# Minibinder replacements against a LAGLIDADG homing endonuclease

The target was a bacterial homing endonuclease LAGLIDADG domain-containing protein.

Target sequence: MGHYLAGFTDGEGSFNVSFRKRGDYAMPWKVSLCFNVSQRERIVLTLFEQHLKCGTMRSRADGVWYYEVNNFTAIIENVIPFFDRFGFLSVKKQRDFAKFKQIARLIQEGRHLSREGIEEILEIRRDMNDGGAMRRKYSDDSILESFEVRESSETARQAPDVLNLADDTVRSA

Starting binder sequence: MSLKDYFKYPFIHGGKEFVVYVDKDLNVVIVAKEGEITLTEDELEDIVYNARNDAKKDLKKEQ

Backbone model:
Amino acid sequence: MGHYLAGFTDGEGSFNVSFRKRGDYAMPWKVSLCFNVSQRERIVLTLFEQHLKCGTMRSRADGVWYYEVNNFTAIIENVIPFFDRFGFLSVKKQRDFAKFKQIARLIQEGRHLSREGIEEILEIRRDMNDGGAMRRKYSDDSILESFEVRESSETARQAPDVLNLADDTVRSA
Amino acid sequence: MSLKDYFKYPFIHGGKEFVVYVDKDLNVVIVAKEGEITLTEDELEDIVYNARNDAKKDLKKEQ
């Protein structure tokens, strides 16, 4: 089953790194990692949930289901070990997964809490998912510029996999 | 306002089914299919984030 899910992820899976604004923190950005798979039918997505032992499924209005793992602990403890064990055949997916792991390690080390660490994360992300830059809501330059001045603008992109809540709506209790 | 006027996003988490409703102002209502659902703070944040982003995309399509 593990090799089947890895093969399915090779075709239909995505490892994403996105940024969410945090308007009331010294570090204005939260780095968010996500693993997702989309399908019109839930059957294979249920297998991901059963074997990764984490994640959430949601349906969109167009009838497409998404299996998603956004929780950082689950990414570290469940997603990464699973795909370390059941590797990808696609060179592109191997590369994207390696970069995803590299960023996860930087976050574990607290590198996401400094400008220099954010620059490093952005450098690694730049080549992930071929053309992913066109689907991302915030450009690398706009993220880095926010450390020099107050956040004054957002660069929105029409990318289904790069998601952003308004910074006014994302407050942890 | 009735929930049928909201954007509707079915979710399954930990074997529990629920629906996240989002209005055009991005206000959120979560309704479990049955019983109660328990979510950590991070889980709730991610579920709301995803539902709101889907709603933003669907709102643009209506415009």

Nothing was measured experimentally; all structures and binding effects were computational predictions.

## 1. Positions 12, 13 and 52

The first candidate changed the binder from I to L at position 12, H to L at 13 and R to D at 52. Strand residue I12 had rested against target R42, M57 and W65, pairing backbones with M57. H13 had hydrogen-bonded to target G55 and T56, while helical R52 had no steady partner.

The candidate was predicted to bind worse, leaving the starting design as the incumbent. No reliable pose emerged. Leucine may have fitted poorly at 12, and it lacked histidine's hydrogen-bonding side chain at 13.

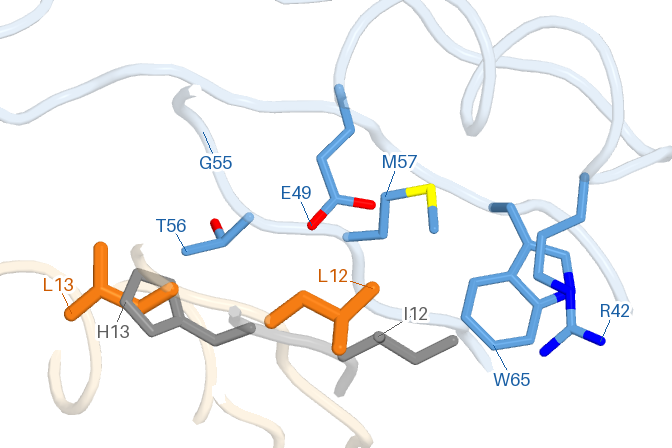
I to L at position 12 and H to L at 13, with old side chains gray, new ones orange and target residues, including R42, T56, M57 and W65, blue. Each close-up shows one of several predicted models, with close polar atoms joined by dashes; the discussion ignores those that don't recur across predictions.

## 2. Positions 46 and 49

The helix received D to Q at position 46 and Y to K at 49. D46 had formed a salt bridge with target R20 and touched N70; Y49 had lain against the same arginine.

Weaker binding was predicted, and the candidate, which could not be placed confidently, was dropped. Removing an acid and adding a lysine beside target R20 plausibly spoiled the charge match.

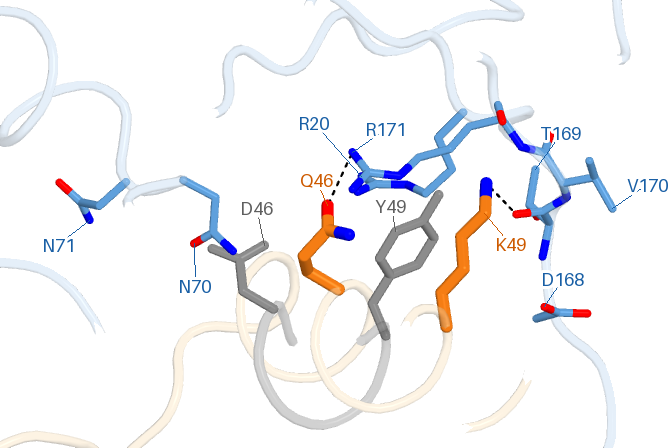
D to Q at position 46 and Y to K at 49, near target R20, N70 and N71.

## 3. Positions 12, 41 and 49

This candidate combined I to V at position 12, E to S at 41 and Y to E at 49. I12 had contacted target R42, M57 and W65, and Y49 target R20; helical E41 had no consistent contact.

It was expected to be a weaker binder and was set aside. Its pose was uncertain, but lost packing surface at 12 or 49 may have outweighed any attraction between the new glutamate and target R20.

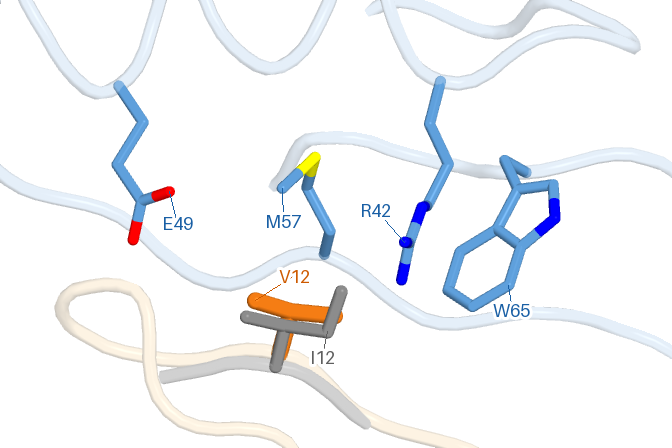
I to V at position 12, with target R42, E49, M57 and W65.

## 4. Positions 46 and 57

The helix replacements were D to N at position 46 and K to E at 57. D46 had met target R20 and N70, while K57 had sat near the similarly charged target R60.

The candidate was predicted to bind more tightly and became the incumbent. In a shifted pose, N46 hydrogen-bonded to target R20 and still touched N70, while E57 grazed target R60. Binder D42 and N50 gained hydrogen bonds to target N71 and N70, respectively. Relief of repulsion was a likely contributor, although neither replacement was tested alone.

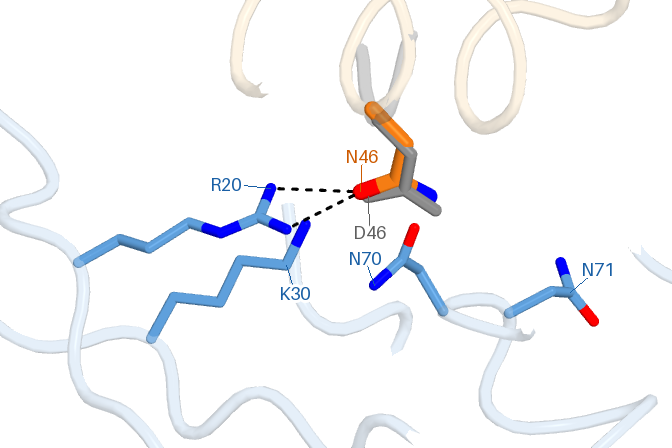
D to N at position 46, with target R20, K30, N70 and N71.

## 5. Positions 50 and 54

Next came N to H at position 50 and D to Q at 54, both helical. N50 had touched target R58 and hydrogen-bonded to E68 and N70; D54 had salt-bridged target R58 and R60.

Binding was predicted to be worse, so the incumbent stayed. The pose moved, rearranging other contacts. H50 retained only target R58, and Q54 merely brushed target R60 and A61. Losing the salt bridges and hydrogen bonds probably contributed.

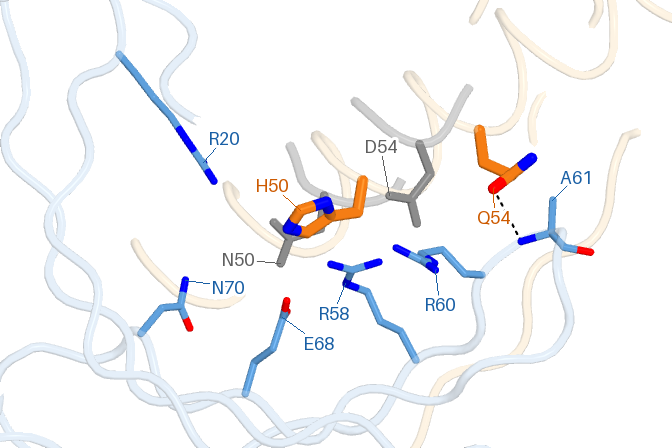
N to H at position 50 and D to Q at 54, near target R58, R60, E68 and N70.

## 6. Positions 9 and 12

The first strand received Y to W at position 9 and I to L at 12. Y9 had grazed target S59, and I12 had nestled against target R42, M57 and W65.

This candidate was expected to be a much weaker binder and was discarded. It had no dependable pose. A second loss involving L12 suggested that isoleucine's branching mattered, though the bulky tryptophan could also have interfered.

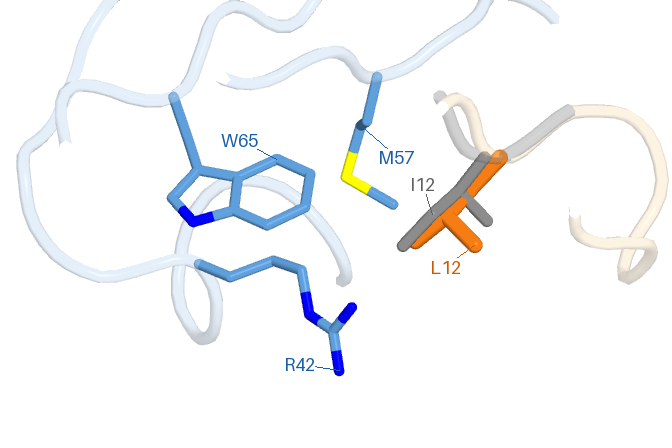
I to L at position 12, with target R42, M57 and W65.

## 7. Positions 11, 43 and 50

The replacements were F to Y at position 11, E to D at 43 and N to R at 50. Strand residue F11 had covered target T56 and R58, helical E43 had lacked a steady partner, and N50 had contacted target R58, E68 and N70.

Predicted to bind better, this candidate became the incumbent. Y11 kept the ring's contacts, and D43 hydrogen-bonded to target N71 as D42 lost that bond. R50 formed a salt bridge with target E68, which may have offset its closeness to the positive target R20 and R58. Binder Y9 and D54 also gained contacts with target R60. No single replacement could be credited.

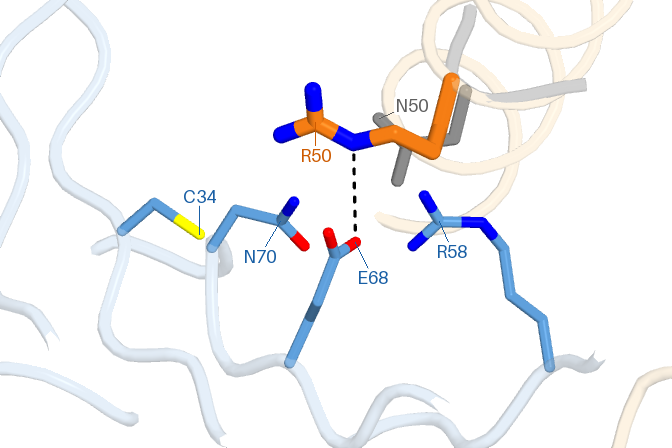
N to R at position 50, with target C34, R58, E68 and N70.

## 8. Positions 9 and 43

This candidate carried Y to R at position 9 and D to Y at 43. Y9 had leaned on target R60, and D43 had hydrogen-bonded to target N71.

Far weaker binding was predicted, and neither replacement was kept. Without a trustworthy pose, the reasons were tentative: R9 may have repelled target R60, and tyrosine may have been too large to reproduce aspartate's bond.

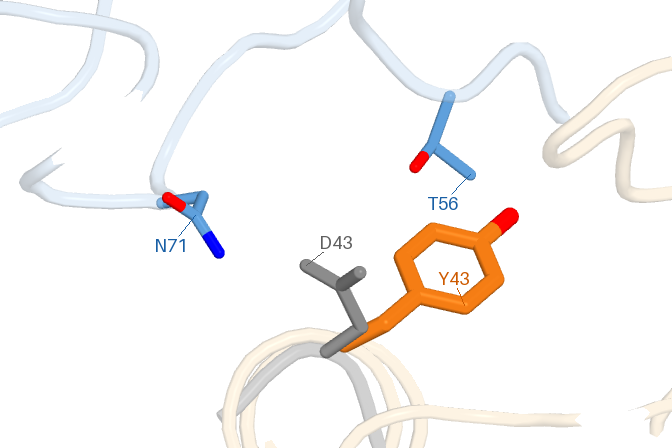
D to Y at position 43, laid onto the earlier design's pose, with target T56 and N71.

## 9. Positions 49, 53 and 58

The helix took Y to L at position 49, N to L at 53 and D to S at 58. Y49 had touched target R20, N53 had no steady contact, and D58 had salt-bridged target R60.

The candidate was predicted to bind far worse and was dropped. L49 still met target R20, but neither L53 nor S58 found a partner. Despite new contacts elsewhere, packing was lost between Y9 and target R60 and between R50 and target E68. A looser hold on R60 was one plausible cause.

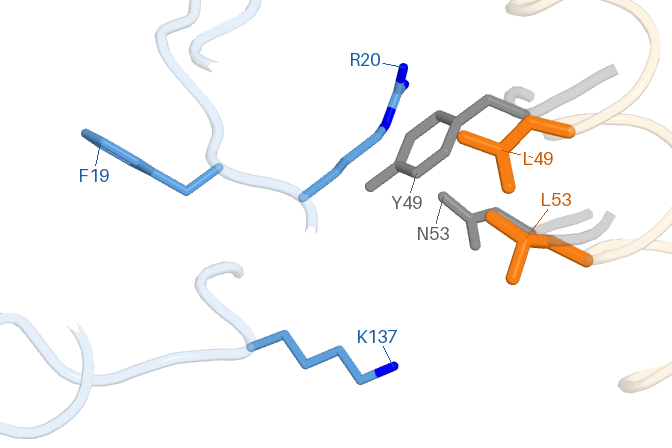
Y to L at position 49 and N to L at 53, with target F19, R20 and K137.

## 10. Positions 5 and 43

D to G at position 5 accompanied D to E at 43. Loop residue D5 had made no lasting contact, whereas D43 had bonded to target N71.

A much weaker binder was expected, so the incumbent remained. Neither new residue engaged the target steadily. Glutamate preserved the charge, but its extra length probably misplaced the hydrogen-bonding group; an effect of glycine was not excluded.

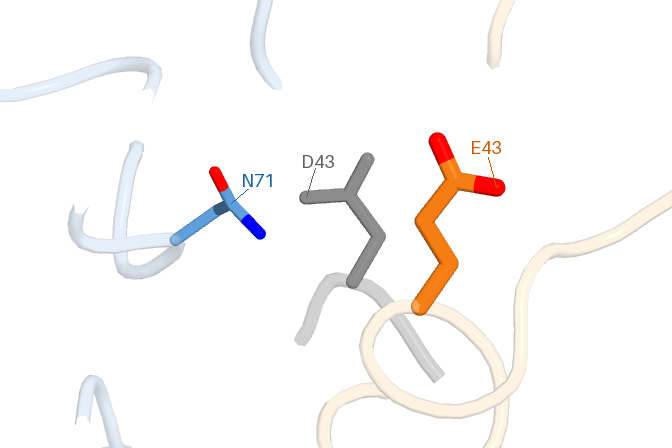
D to E at position 43, with target N71.

## 11. Positions 24 and 59

The replacements were K to R at position 24, in a loop, and L to I at 59, in the helix. Neither old residue had consistently touched the target.

Predicted binding was about the same, and the incumbent was retained. The new residues also lacked steady contacts, consistent with conservative changes outside the interface.

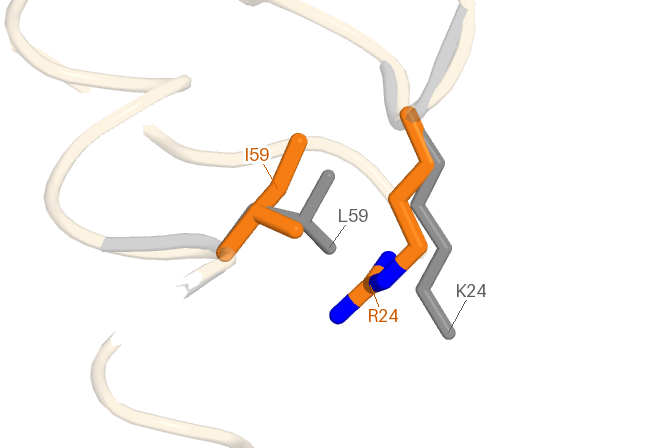
K to R at position 24 and L to I at 59, with the old binder laid onto the new pose and no target residue close enough to draw.

## 12. Positions 10 and 49

This candidate paired P to E at position 10 with Y to K at 49. Strand residue P10 had shared a backbone hydrogen bond with target S59, and Y49 had rested on target R20.

It was predicted to bind much more weakly and was not kept. E10 preserved the backbone pairing and K49 still touched target R20, but binder N46 lost its bond to that arginine. Y9 and I12 lost packing with target R60 and W65, respectively. Lysine's charge or the loss of proline's rigidity may have unsettled these contacts.

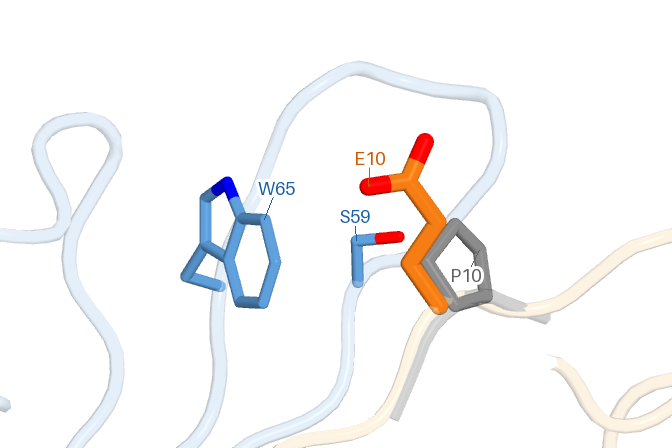
P to E at position 10, with target S59 and W65.

## 13. Positions 12, 14, 42 and 58

The candidate combined I to V at position 12, G to R at 14, D to V at 42 and D to W at 58. I12 had contacted target R42, M57 and W65, and D58 had paired with target R60. Loop residue G14 had skimmed target E49 and G55, and helical D42 target N71.

Far worse binding was predicted, and the incumbent stood. V12 retained only target M57, and W58 had no steady partner. These losses apparently outweighed a backbone hydrogen bond between R14 and target E49, and V42's packing against target N71.

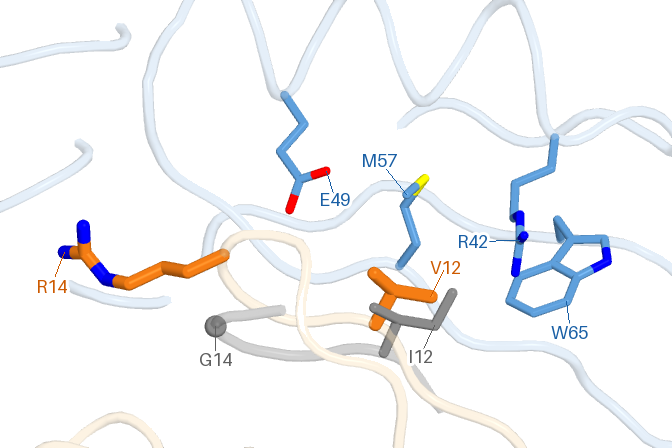
I to V at position 12 and G to R at 14, with target R42, E49, M57 and W65.

## 14. Positions 11 and 13

The strand received Y to E at position 11 and H to Y at 13. Y11 had lain across target T56 and R58, and H13 had hydrogen-bonded to that threonine.

The candidate was expected to be a far weaker binder and was rejected. No reliable placement was found. Glutamate may have been a poor substitute for a flat ring, and tyrosine may not have matched histidine's bonding geometry.

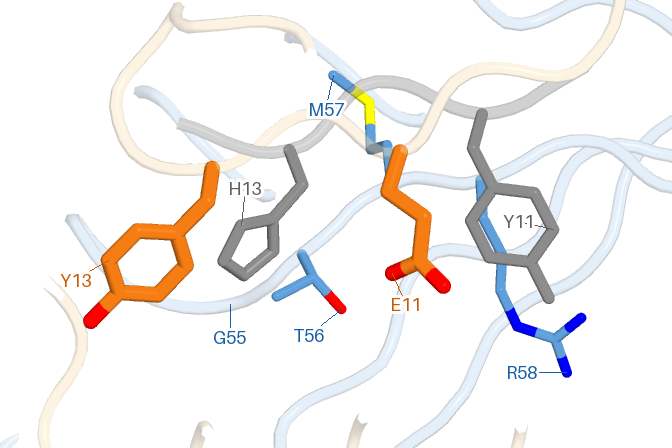
Y to E at position 11 and H to Y at 13, with target G55, T56, M57 and R58.

## 15. Positions 34, 46, 50 and 57

The replacements were E to K at position 34, N to D at 46, R to S at 50 and E to K at 57. Loop residue E34 had no steady partner, and N46 had bonded to target R20 and N70. In this incumbent, R50 and E57 had salt-bridged target E68 and R60, respectively.

Much weaker binding was predicted, so none was carried forward. K34 stayed unengaged and D46 regained its salt bridge to target R20, but S50 touched only target R58, and K57 put positive charge beside target R60. The broken charge pairs at 50 and 57 offered a likely explanation.

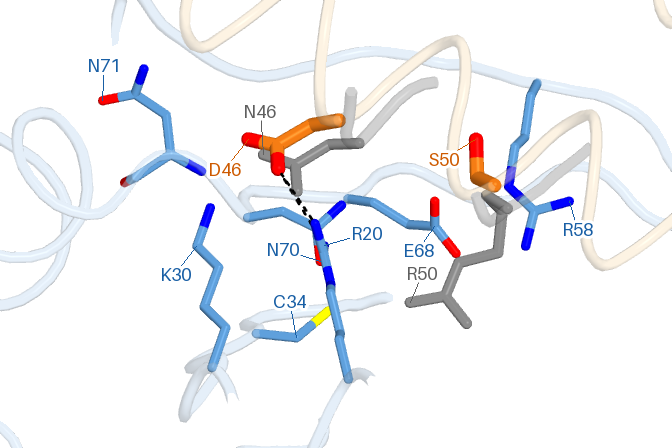
N to D at position 46 and R to S at 50, near target R20, R58, E68 and N70.

## 16. Positions 19 and 42

V to E at position 19, in the second strand, accompanied D to E at 42. V19 had no regular target contact, and D42 had only brushed target N71.

This candidate was expected to be a stronger binder and became the incumbent. E19 found no partner, while E42 lay against target N71 and hydrogen-bonded to the backbone of F72. Glutamate's longer reach plausibly helped here, though its effect was not isolated.

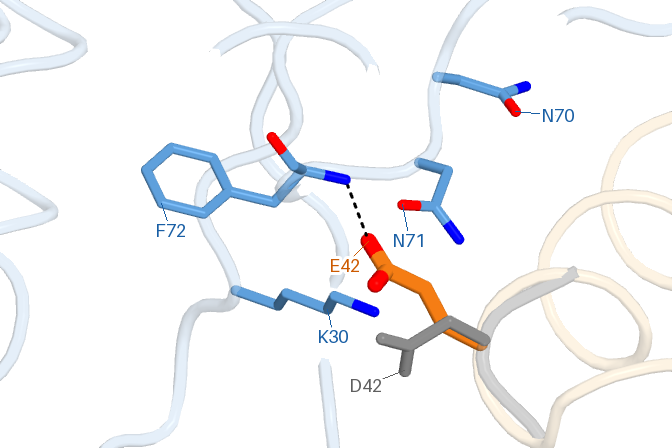
D to E at position 42, with target K30, N70, N71 and F72.

## 17. Positions 4, 5, 53 and 56

A loop received K to S at position 4 and D to G at 5, and the helix N to E at 53 and K to E at 56. Only K56 had a steady target neighbour, the likewise positive K137.

The candidate was predicted to bind more tightly and took over as the incumbent. E56 formed a salt bridge with target K137; the other new residues made no steady contact. Turning repulsion into attraction was the most evident possible cause. The presence of G5 also suggested that candidate 10 had suffered mainly from its replacement at 43.

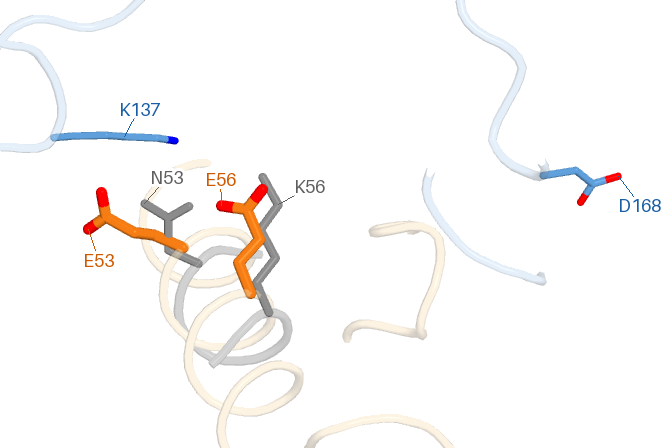
K to E at position 56 and N to E at 53, with target K137 and D168.

## 18. Positions 24 and 49

This candidate carried K to E at position 24 and Y to W at 49. K24 had lacked a target partner, and Y49 had rested against target R20.

Predicted binding was essentially unchanged, and the incumbent stayed. E24 remained unengaged, while W49 touched target S18 as well as R20. Binder E53 gained a salt bridge to target K137, but R50 lost packing against target E68. These changes may have cancelled out.

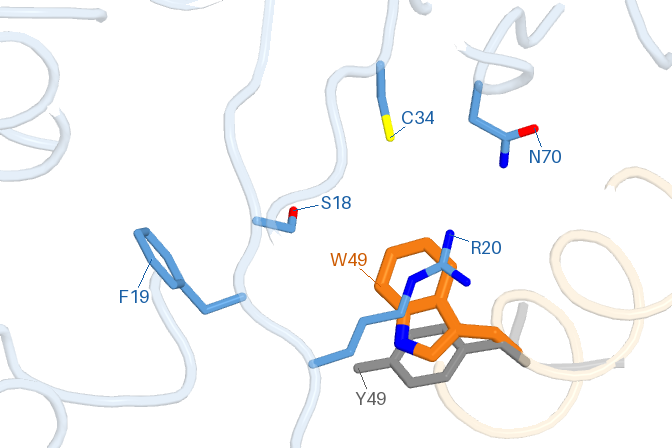
Y to W at position 49, with target S18, F19, R20, C34 and N70.

## The resulting design and what the predictions favored

Candidate 17 was the best overall and was predicted to bind far better than the starting design. It accumulated the replacements from candidates 4, 7, 16 and 17.

Final binder sequence: MSLSGYFKYPYIHGGKEFEVYVDKDLNVVIVAKEGEITLTEEDLENIVYRAREDAEEDLKKEQ

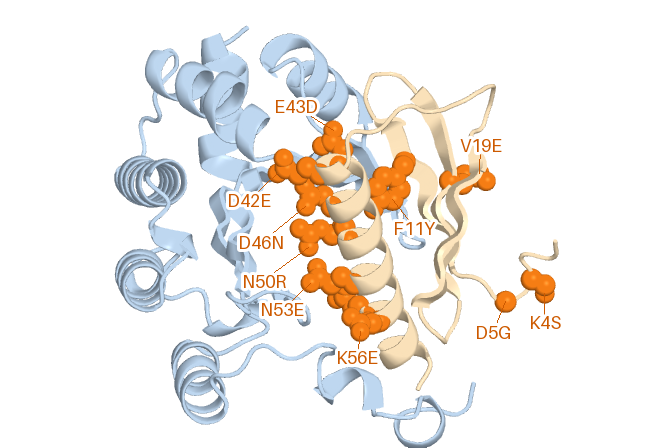
The final complex, with the target pale blue, the binder pale orange and side chains that differ from the start as orange spheres.

Because replacements always came in groups, individual preferences remained inferences. The predictions favored a binder strand whose positions 10 and 12 paired backbones with target S59 and M57. Its preferred side chains were tyrosine at 9 against target R60, an aromatic ring at 11 over target T56 and R58, isoleucine at 12 against target R42, M57 and W65, and hydrogen-bonding histidine at 13.

Along the binder helix, they favored acids facing the target's positive residues: D54, E57 and D58 around target R60, and E56 beside target K137. Binder E45 paired with target K30 but was never varied. Near target N71, length appeared to matter, with glutamate preferred at 42 and aspartate at 43. Acids were not needed everywhere: neutral asparagine at 46 and tyrosine or tryptophan at 49 suited target R20, while arginine at 50 reached target E68.

The predictions favored avoiding leucine or valine at 12, non-aromatic residues at 11 or 49, removal of the acids at 54 or 58, and positive side chains at 9, 56 or 57.